# Side-chain swaps in a nanobody against a DUF2249 protein

The target was a DUF2249 domain-containing protein from Betaproteobacteria.

Target sequence: MNATTIDRIVVPTVPREQRHATIFARFDALAVGGAFEILNDHDPMPLYFQFDQLRAGQFTWDYLQRGPEEFLVRIGRTRAGAAAGAVENCGDDSTSGCACSGT

Starting nanobody, numbered sequentially rather than by an antibody scheme: QVQLQESGGGLVQAGGSLRLSCTVSGRTFSDGYMGWFRQAAGKGREFVAAMRWSGDSTYHTDSVKGRFTISKDSAKNTMYLQMNSLKPEDTAVYYCAHLSITRGSVTGRLTTNWGQGTQVTVSS

Predicted complex (target, then binder):
């Protein structure tokens, strides 16, 4: 049996322009019930809002450490992505091929 | 539970200003976040600005930096978004959000409550 390994991204070590893509790719690779951690040198709260916008209803966000110098967050996946299409912000001017049908 | 009421939306000419308000009632928060999001027709909801309620930390998306300012009045449990130099691309429904941190658990779980939204329309 392999040793327990914490799936953690140390955000300051990731080039700034790659941070969003790296974090979301890791989340999207999780099985339902899986989780990973991010360690950052400042409050990553703007990222929470991006998750709430882009993966609403699919994730959990738990502060394991809340500064002042280090912020440790556990991000968990609670259900599959596009299967949650009913919760997407489908505008309802409605209708003319709204993407709600495909996601 | 927590209830959010937005106000201050409306129609304004490009270059104009509006101040949005979000009043919180019900259980209050001592160490959470409040924020503003917007959703233009046919687009996803996007982050605009947020603040930590128990401190002075604020965050703004790049497209509104220097034009929008988030603030609070703790005595009135009210958050504001002062929007200056408005542009047609700022047209959207603006949502207030409240983020609670559950205390007493092993972890500090963040959960979000949304307001109903207020329309901002910026005409040329």
């Amino acid at each position: 049996m392999n040793a327990t390994t914490i799936d953690r991204i140390v955000v300051p070590t990731v080039p700034r322009e790659q941070r969003h893509a790296t974090i979301f790719a890791r989340f999207d690779a999780l099985a339902v019930g899986g989780a990973f951690e991010i360690l950052n040198d400042h409050d990553p709260m703007p990222l929470y809002f991006q998750f709430d916008q882009l993966r609403a209803g699919q994730f959990t966000w738990d502060y394991l450490q809340r500064g002042p110098e280090e912020f440790l967050v556990r991000i968990g996946r609670t259900r599959a992505g596009a299967a949650a299409g009913a919760v997407e912000n489908c505008g309802d001017d409605s209708t003319s091929g709204c993407a709600c049908s495909g996601t | 539970q927590v209830q959010l009421q937005e106000s201050g939306g409306g129609l304004v000419q490009a270059g104009g200003s509006l101040r949005l308000s979000c009043t919180v009632s019900g259980r209050t928060f001592s160490d959470g976040y409040m924020g503003w999001f917007r959703q233009a027709a046919g687009k996803g909801r996007e982050f605009v600005a947020a603040m930590r309620w128990s401190g002075d930390s604020t965050y703004h998306t790049d497209s509104v930096k220097g034009r929008f300012t988030i603030s609070k009045d703790s005595a009135k449990n009210t958050m504001y978004l002062q929007m200056n130099s408005l542009k047609p691309e700022d047209t959207a429904v603006y949502y207030c959000a409240h983020l609670s941190i559950t205390r007493g658990s092993v972890t500090g779980r963040l959960t979000t409550n949304w307001g109903q939204g207020t329309q901002v329309t910026v005409s040329s």

All structures and binding effects described here were computed, and none was measured.

## Val106Lys

The first variant replaced Val106, a CDR3 residue with no steady target contact, with lysine. The swap gave a greatly improved predicted affinity and became part of the baseline. Lys106 formed no steady contact either, but the pose shifted, bringing binder Ile101 and Thr107 against target Tyr63, and binder Leu110 against target Met45. The benefit may therefore have been indirect.

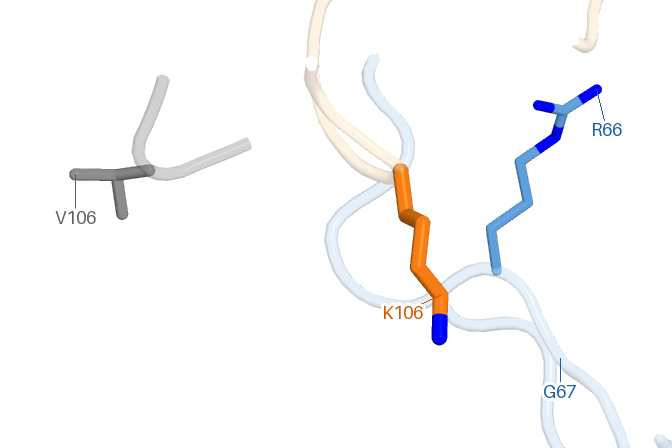
Val106Lys near target Arg66 and Gly67, with the old binder laid onto the new pose (old side chain gray, new orange, target residues blue). These views use one predicted model apiece and draw its polar contacts as dashes; a bond that most other predictions lack is treated as absent in the text.

## Leu110Ala

Leu110 in CDR3 rested against target Met45, Tyr48 and Trp61 and shared a backbone hydrogen bond with Trp61. With alanine there, binding was predicted to be severely compromised. Ala110 lost only the Met45 contact, but in the altered pose binder Tyr33 gave up its hydrogen bonds to target Tyr63 and Arg66. A methyl group was probably too small for this hydrophobic patch.

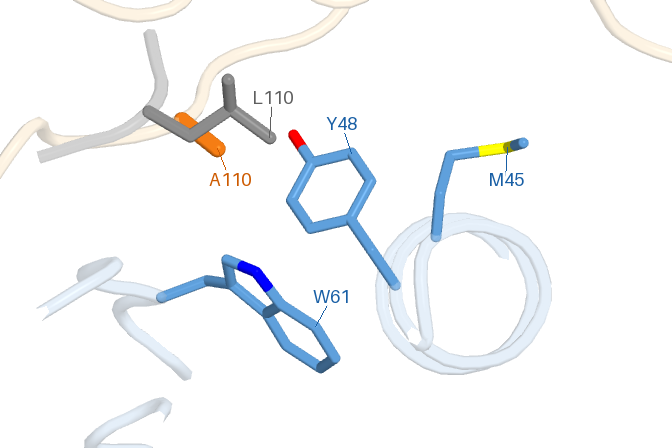
Leu110Ala with target Met45, Tyr48 and Trp61.

## Gly108Thr

Gly108 in CDR3 formed a hydrogen bond with the backbone of target Tyr63. The threonine variant came out far behind the baseline in the predictions. No reliable pose emerged, so contacts could not explain the result, although a β-branched side chain may have strained the backbone pairing.

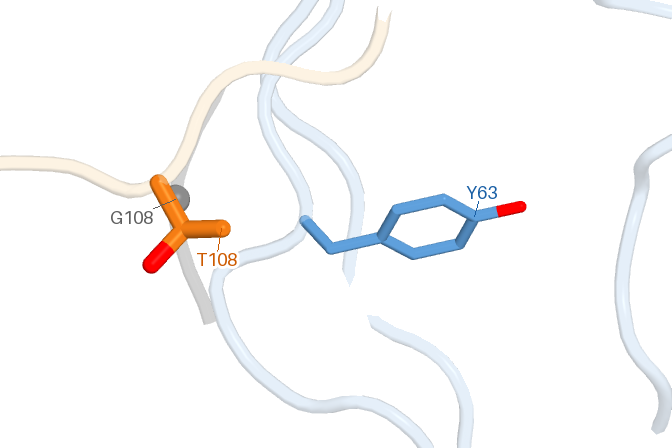
Gly108Thr with target Tyr63.

## Thr107Tyr

Thr107 in CDR3 lay against target Tyr63 and Leu64. When the binder took on tyrosine, the computed result was a loss of binding. The pose moved, and Tyr107 retained only Leu64, suggesting that the large ring fitted less closely along this target strand.

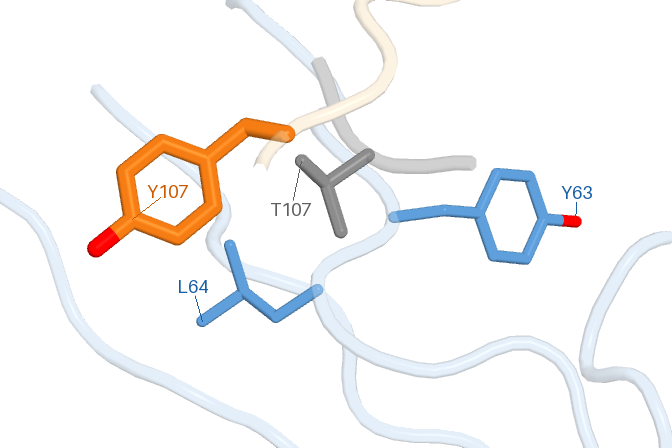
Thr107Tyr with target Tyr63 and Leu64, the old binder laid onto the new pose.

## Arg52Tyr

Arg52 in CDR2 sat near another positive charge, target Arg66. Introducing tyrosine gave a much weaker predicted affinity. Tyr52 packed against Arg66 and hydrogen-bonded to it, but the binder shifted and its Tyr33 lost the hydrogen bond to target Tyr63. Relieving an apparent repulsion thus did not help, and the contacts did not readily explain so large a loss.

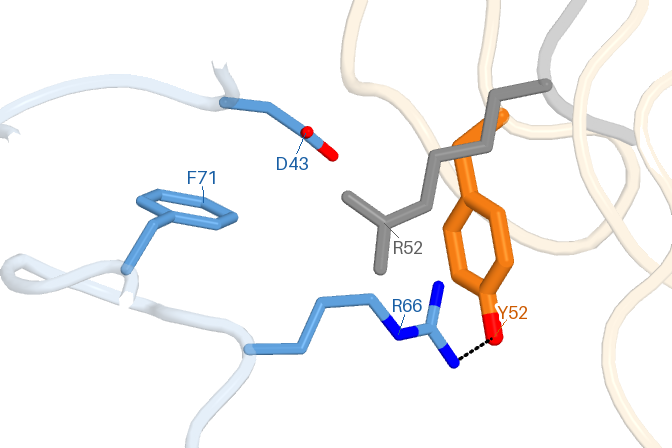
Arg52Tyr with target Asp43, Arg66 and Phe71.

## Tyr59Ile

Tyr59 in CDR2 covered Met45, Pro46 and Phe49 on a target helix. With isoleucine in its place, binding was expected to be badly compromised. Ile59 kept Met45 and Pro46, but neither it nor binder Ala50 reached Phe49 in the rearranged complex. Hydrophobicity without the reach of the ring appeared insufficient.

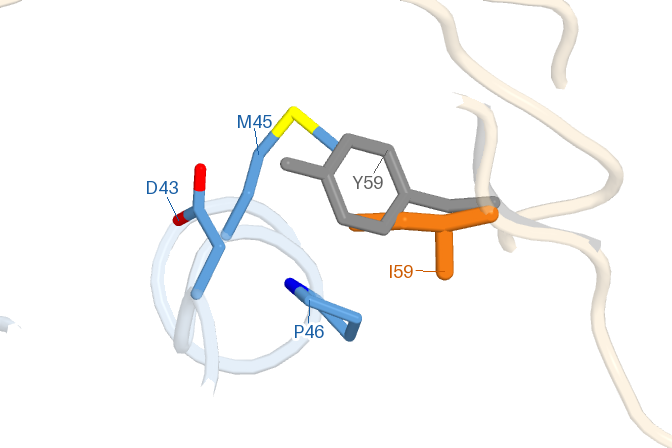
Tyr59Ile with target Asp43, Met45 and Pro46, the old binder laid onto the new pose.

## Tyr59His

The same tyrosine, in contact with target Met45, Pro46 and Phe49, was next exchanged for histidine. This variant fell behind the baseline in predicted binding. The pose changed, His59 touched only Pro46, and binder Leu110 left Met45. The smaller, more polar ring probably covered the helix less well.

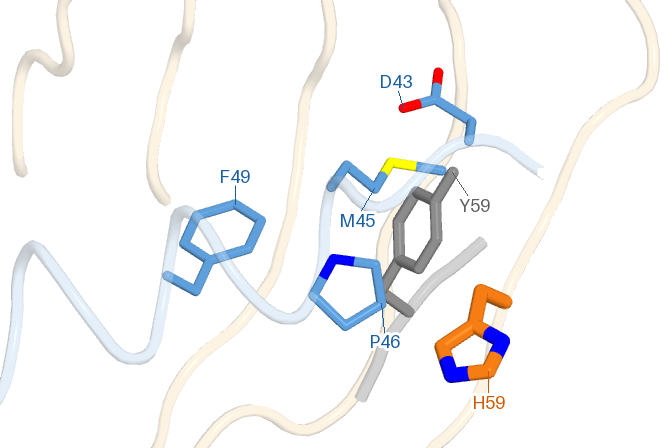
Tyr59His with target Asp43, Met45, Pro46 and Phe49.

## Lys106Trp

Lys106 in CDR3 had no stable partner on the target. Taking on tryptophan resulted in a large loss of modelled binding. Trp106 reached target Leu64, while binder Thr107 came away from target Tyr63. Accommodating the bulky indole may have forced a poorer pose despite the new packing.

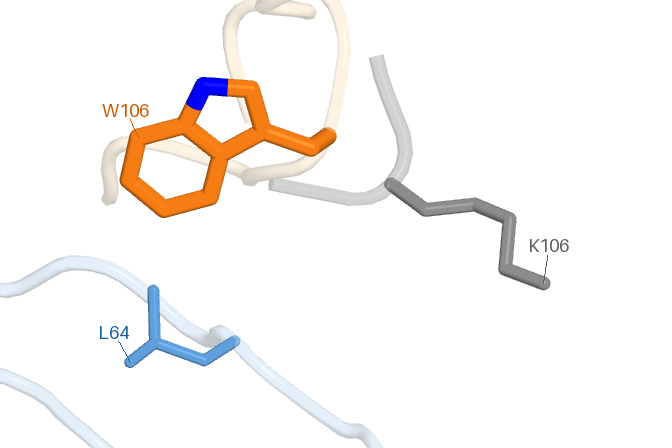
Lys106Trp with target Leu64, the old binder laid onto the new pose.

## Gly108Tyr

Tyrosine was introduced at CDR3 Gly108, the backbone partner of target Tyr63. The resulting affinity was predicted to be far lower. The backbone bond survived, but the ring found no partner, and a shift drew binder Ile101 and Thr107 off Tyr63. The added bulk seemed to disturb neighbouring contacts while offering little in return.

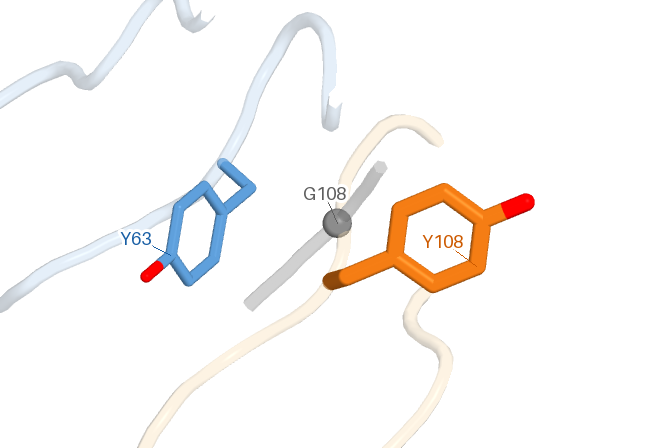
Gly108Tyr with target Tyr63.

## Gly108Glu

Binder Gly108, whose only contact was the backbone bond to target Tyr63, was then changed to glutamate. Binding was predicted to improve, and the swap joined Val106Lys in the baseline. Glu108 kept that bond and added a salt bridge to target Arg66. As the pose adjusted, binder Tyr33 lost its hydrogen bonds to Tyr63 and Arg66, while binder Leu110 gained contact with Tyr63. The complementary charge probably repaid the cost of placing a side chain here.

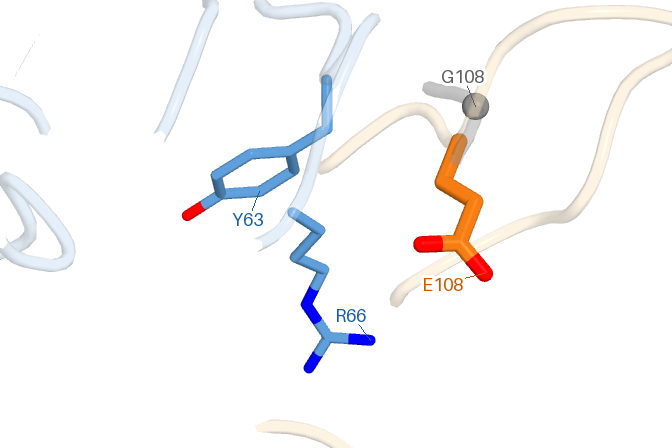
Gly108Glu with target Tyr63 and Arg66.

## Ala50Leu

Ala50 in CDR2 sat against target Phe49. The leucine variant was computed to lie far behind the baseline. Leu50 made no lasting target contact, and the displaced binder lost both the salt bridge from its Asp31 to target Arg66 and the packing of its Tyr33 against target Met45. There was probably too little room for leucine beside Phe49.

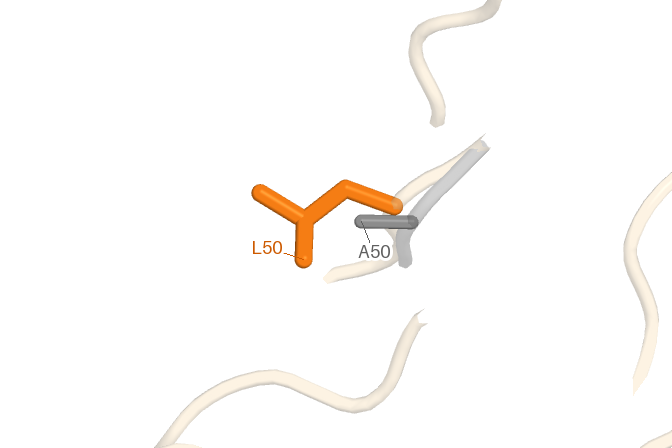
Ala50Leu, the old binder laid onto the new pose, with no target residue near enough to draw.

## Arg109Leu

Arg109 in CDR3 lay across target Thr60 and Asp62, forming a salt bridge with the latter. When the binder took on leucine, the result was a severe predicted loss of binding. The complex could not be modelled with confidence. Losing the charge pair and placing a nonpolar group beside the aspartate was a plausible cause.

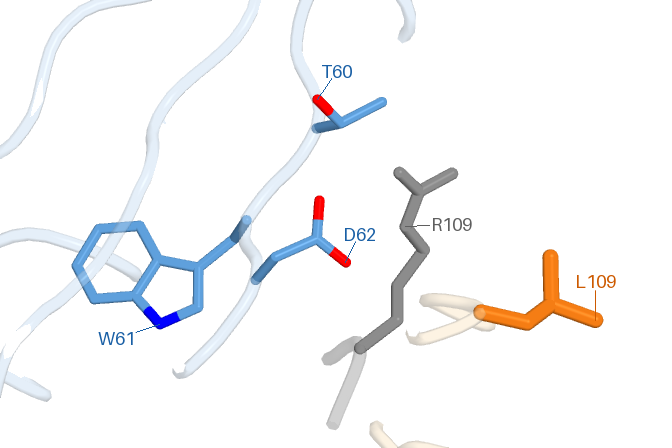
Arg109Leu laid onto the earlier design's pose, with target Thr60, Trp61 and Asp62.

## Thr112Ile

Thr112 in CDR3 hydrogen-bonded to target Tyr48 and Asp52 and also packed against Asp52. Isoleucine gave a greatly reduced computed affinity. In the shifted pose, Ile112 leaned on Tyr48 without any of those bonds, and binder Tyr59 lost target Phe49. Since both side chains are β-branched, the missing hydroxyl was the likeliest cause.

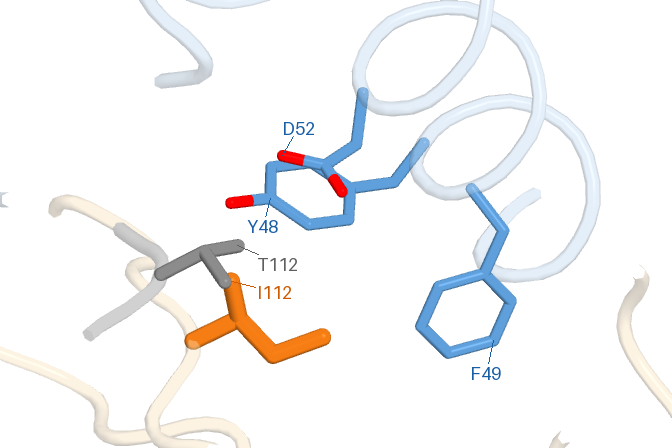
Thr112Ile with target Tyr48, Phe49 and Asp52.

## Tyr59Asn

Asparagine replaced CDR2 Tyr59, which still spanned target Met45, Pro46 and Phe49. Binding was predicted to be heavily compromised. Asn59 held no steady contact, and binder Phe47 also lost Phe49. Together with the isoleucine and histidine variants, this suggested that the helix called for a large aromatic surface here.

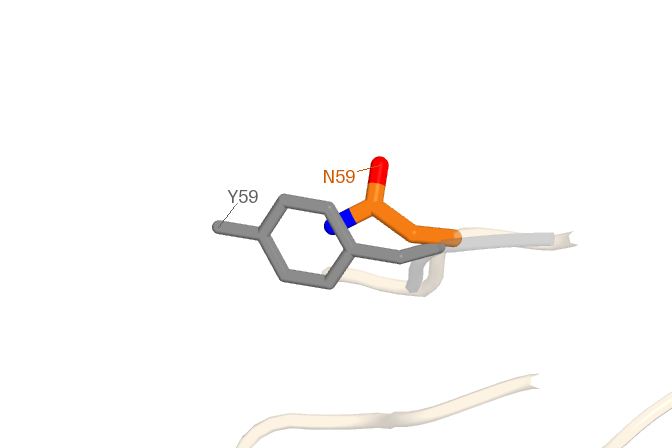
Tyr59Asn, the old binder laid onto the new pose, with no target residue near enough to draw.

## Leu110Thr

In this baseline, CDR3 Leu110 contacted target Met45, Tyr48, Trp61 and Tyr63. The threonine variant came out far behind in predicted binding. It yielded no dependable pose, but a small side chain bearing a hydroxyl was presumably ill suited to these largely nonpolar surroundings.

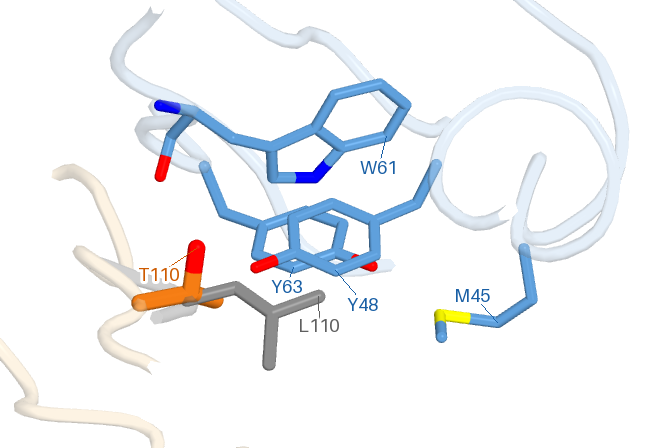
Leu110Thr laid onto the earlier design's pose, with target Met45, Tyr48, Trp61 and Tyr63.

## Leu99Ile

Leu99 in CDR3 packed against target Tyr48 and Phe49. Taking on isoleucine brought an improvement in modelled binding, and the swap was carried forward. Ile99 kept the same partners. Binder Tyr33 regained its hydrogen bond to target Arg66, while binder Asp31 lost its salt bridge there and binder Thr107 left target Leu64. The different branching may have fitted the aromatic pair better, though the contacts did not settle this.

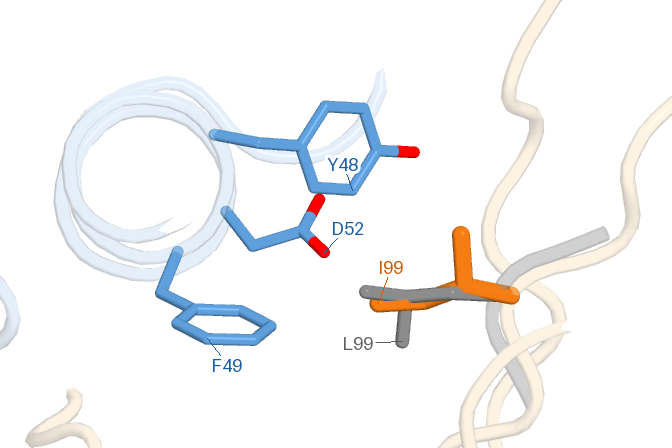
Leu99Ile with target Tyr48, Phe49 and Asp52, the old binder laid onto the new pose.

## Lys106Phe

Lys106 in CDR3 now grazed target Tyr63 and Leu64. Introducing phenylalanine roughly conserved the predicted affinity, and the baseline kept lysine. Phe106 brushed the same residues just as lightly. A positive charge thus seemed unnecessary here, at least in this baseline, and the contacts left unclear why valine and tryptophan had fared so much worse than lysine.

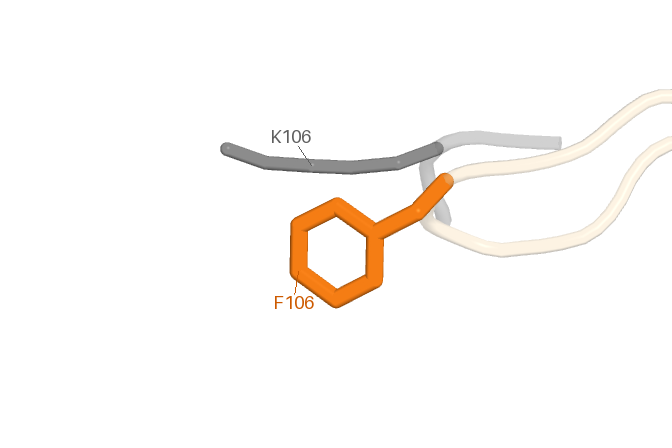
Lys106Phe, with no target residue near enough to draw.

## Thr111Leu

Thr111 in CDR3 made only marginal contact with target Tyr48. With leucine there, binding was expected to be essentially untouched, and the swap was not retained. Leu111 likewise only skimmed Tyr48, so this side chain probably contributed little to the interface.

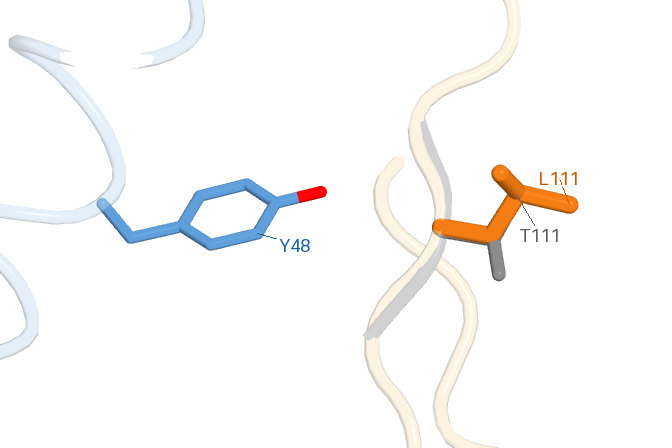
Thr111Leu with target Tyr48.

## Leu110Val

Valine replaced CDR3 Leu110, which sat among target Met45, Tyr48, Trp61 and Tyr63. The variant came out about level with the baseline in the predictions, and leucine stayed. Val110 lost Met45 but kept the aromatic partners and the backbone bond to Trp61. Because valine is larger than alanine and shaped like threonine, the position appeared to need sufficient nonpolar bulk more than leucine itself.

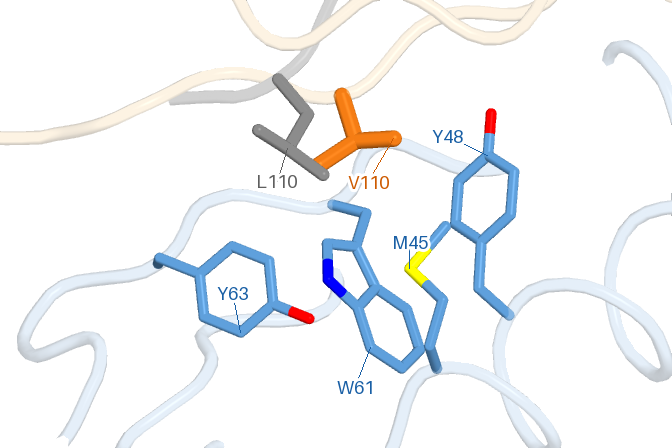
Leu110Val with target Met45, Tyr48, Trp61 and Tyr63.

## The final design: Leu99Ile, Val106Lys and Gly108Glu

The best design carried these three swaps and was predicted to bind far better than the starting nanobody, with a confidently modelled interface.

Final sequence: QVQLQESGGGLVQAGGSLRLSCTVSGRTFSDGYMGWFRQAAGKGREFVAAMRWSGDSTYHTDSVKGRFTISKDSAKNTMYLQMNSLKPEDTAVYYCAHISITRGSKTERLTTNWGQGTQVTVSS

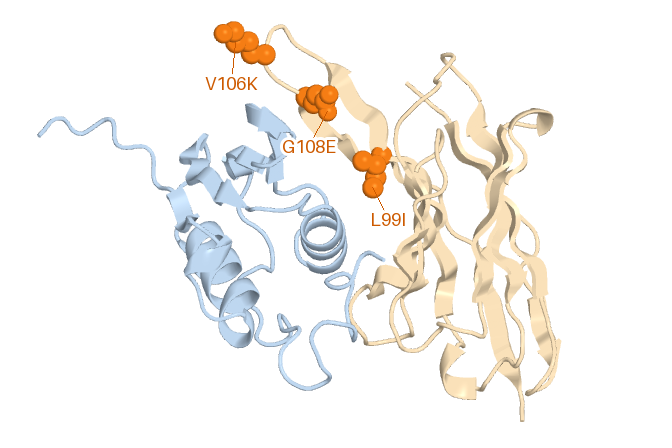
The final complex, with the target pale blue, the binder pale orange and the side chains that differ from the start as orange spheres.

The predictions favored a CDR3 that paired with the target strand, through backbone bonds from binder positions 108 and 110 to target Tyr63 and Trp61. Along this stretch they preferred glutamate at 108 opposite target Arg66, arginine at 109 opposite target Asp62, and leucine or valine at 110 among the target's aromatic residues. Against the target helix, they favored tyrosine at binder position 59 over Met45, Pro46 and Phe49, a small alanine at 50 beside Phe49, isoleucine at 99 against Tyr48 and Phe49, and threonine at 112 to hydrogen-bond with Tyr48 and Asp52. Binder Tyr33, Phe37, Phe47 and Trp114 also lined the interface but were never varied.

At the binder's periphery, lysine or phenylalanine served at 106, where valine and tryptophan did poorly, and 111 tolerated leucine. The predictions disfavored enlarging 50 or 107, shrinking 59, placing threonine or tyrosine at 108, making 110 tiny or polar, and exchanging the polar side chains at 109 or 112 for aliphatic ones. They also preferred binder Arg52 to tyrosine despite the like charge nearby, so a new local contact was not in itself a sign of better predicted binding.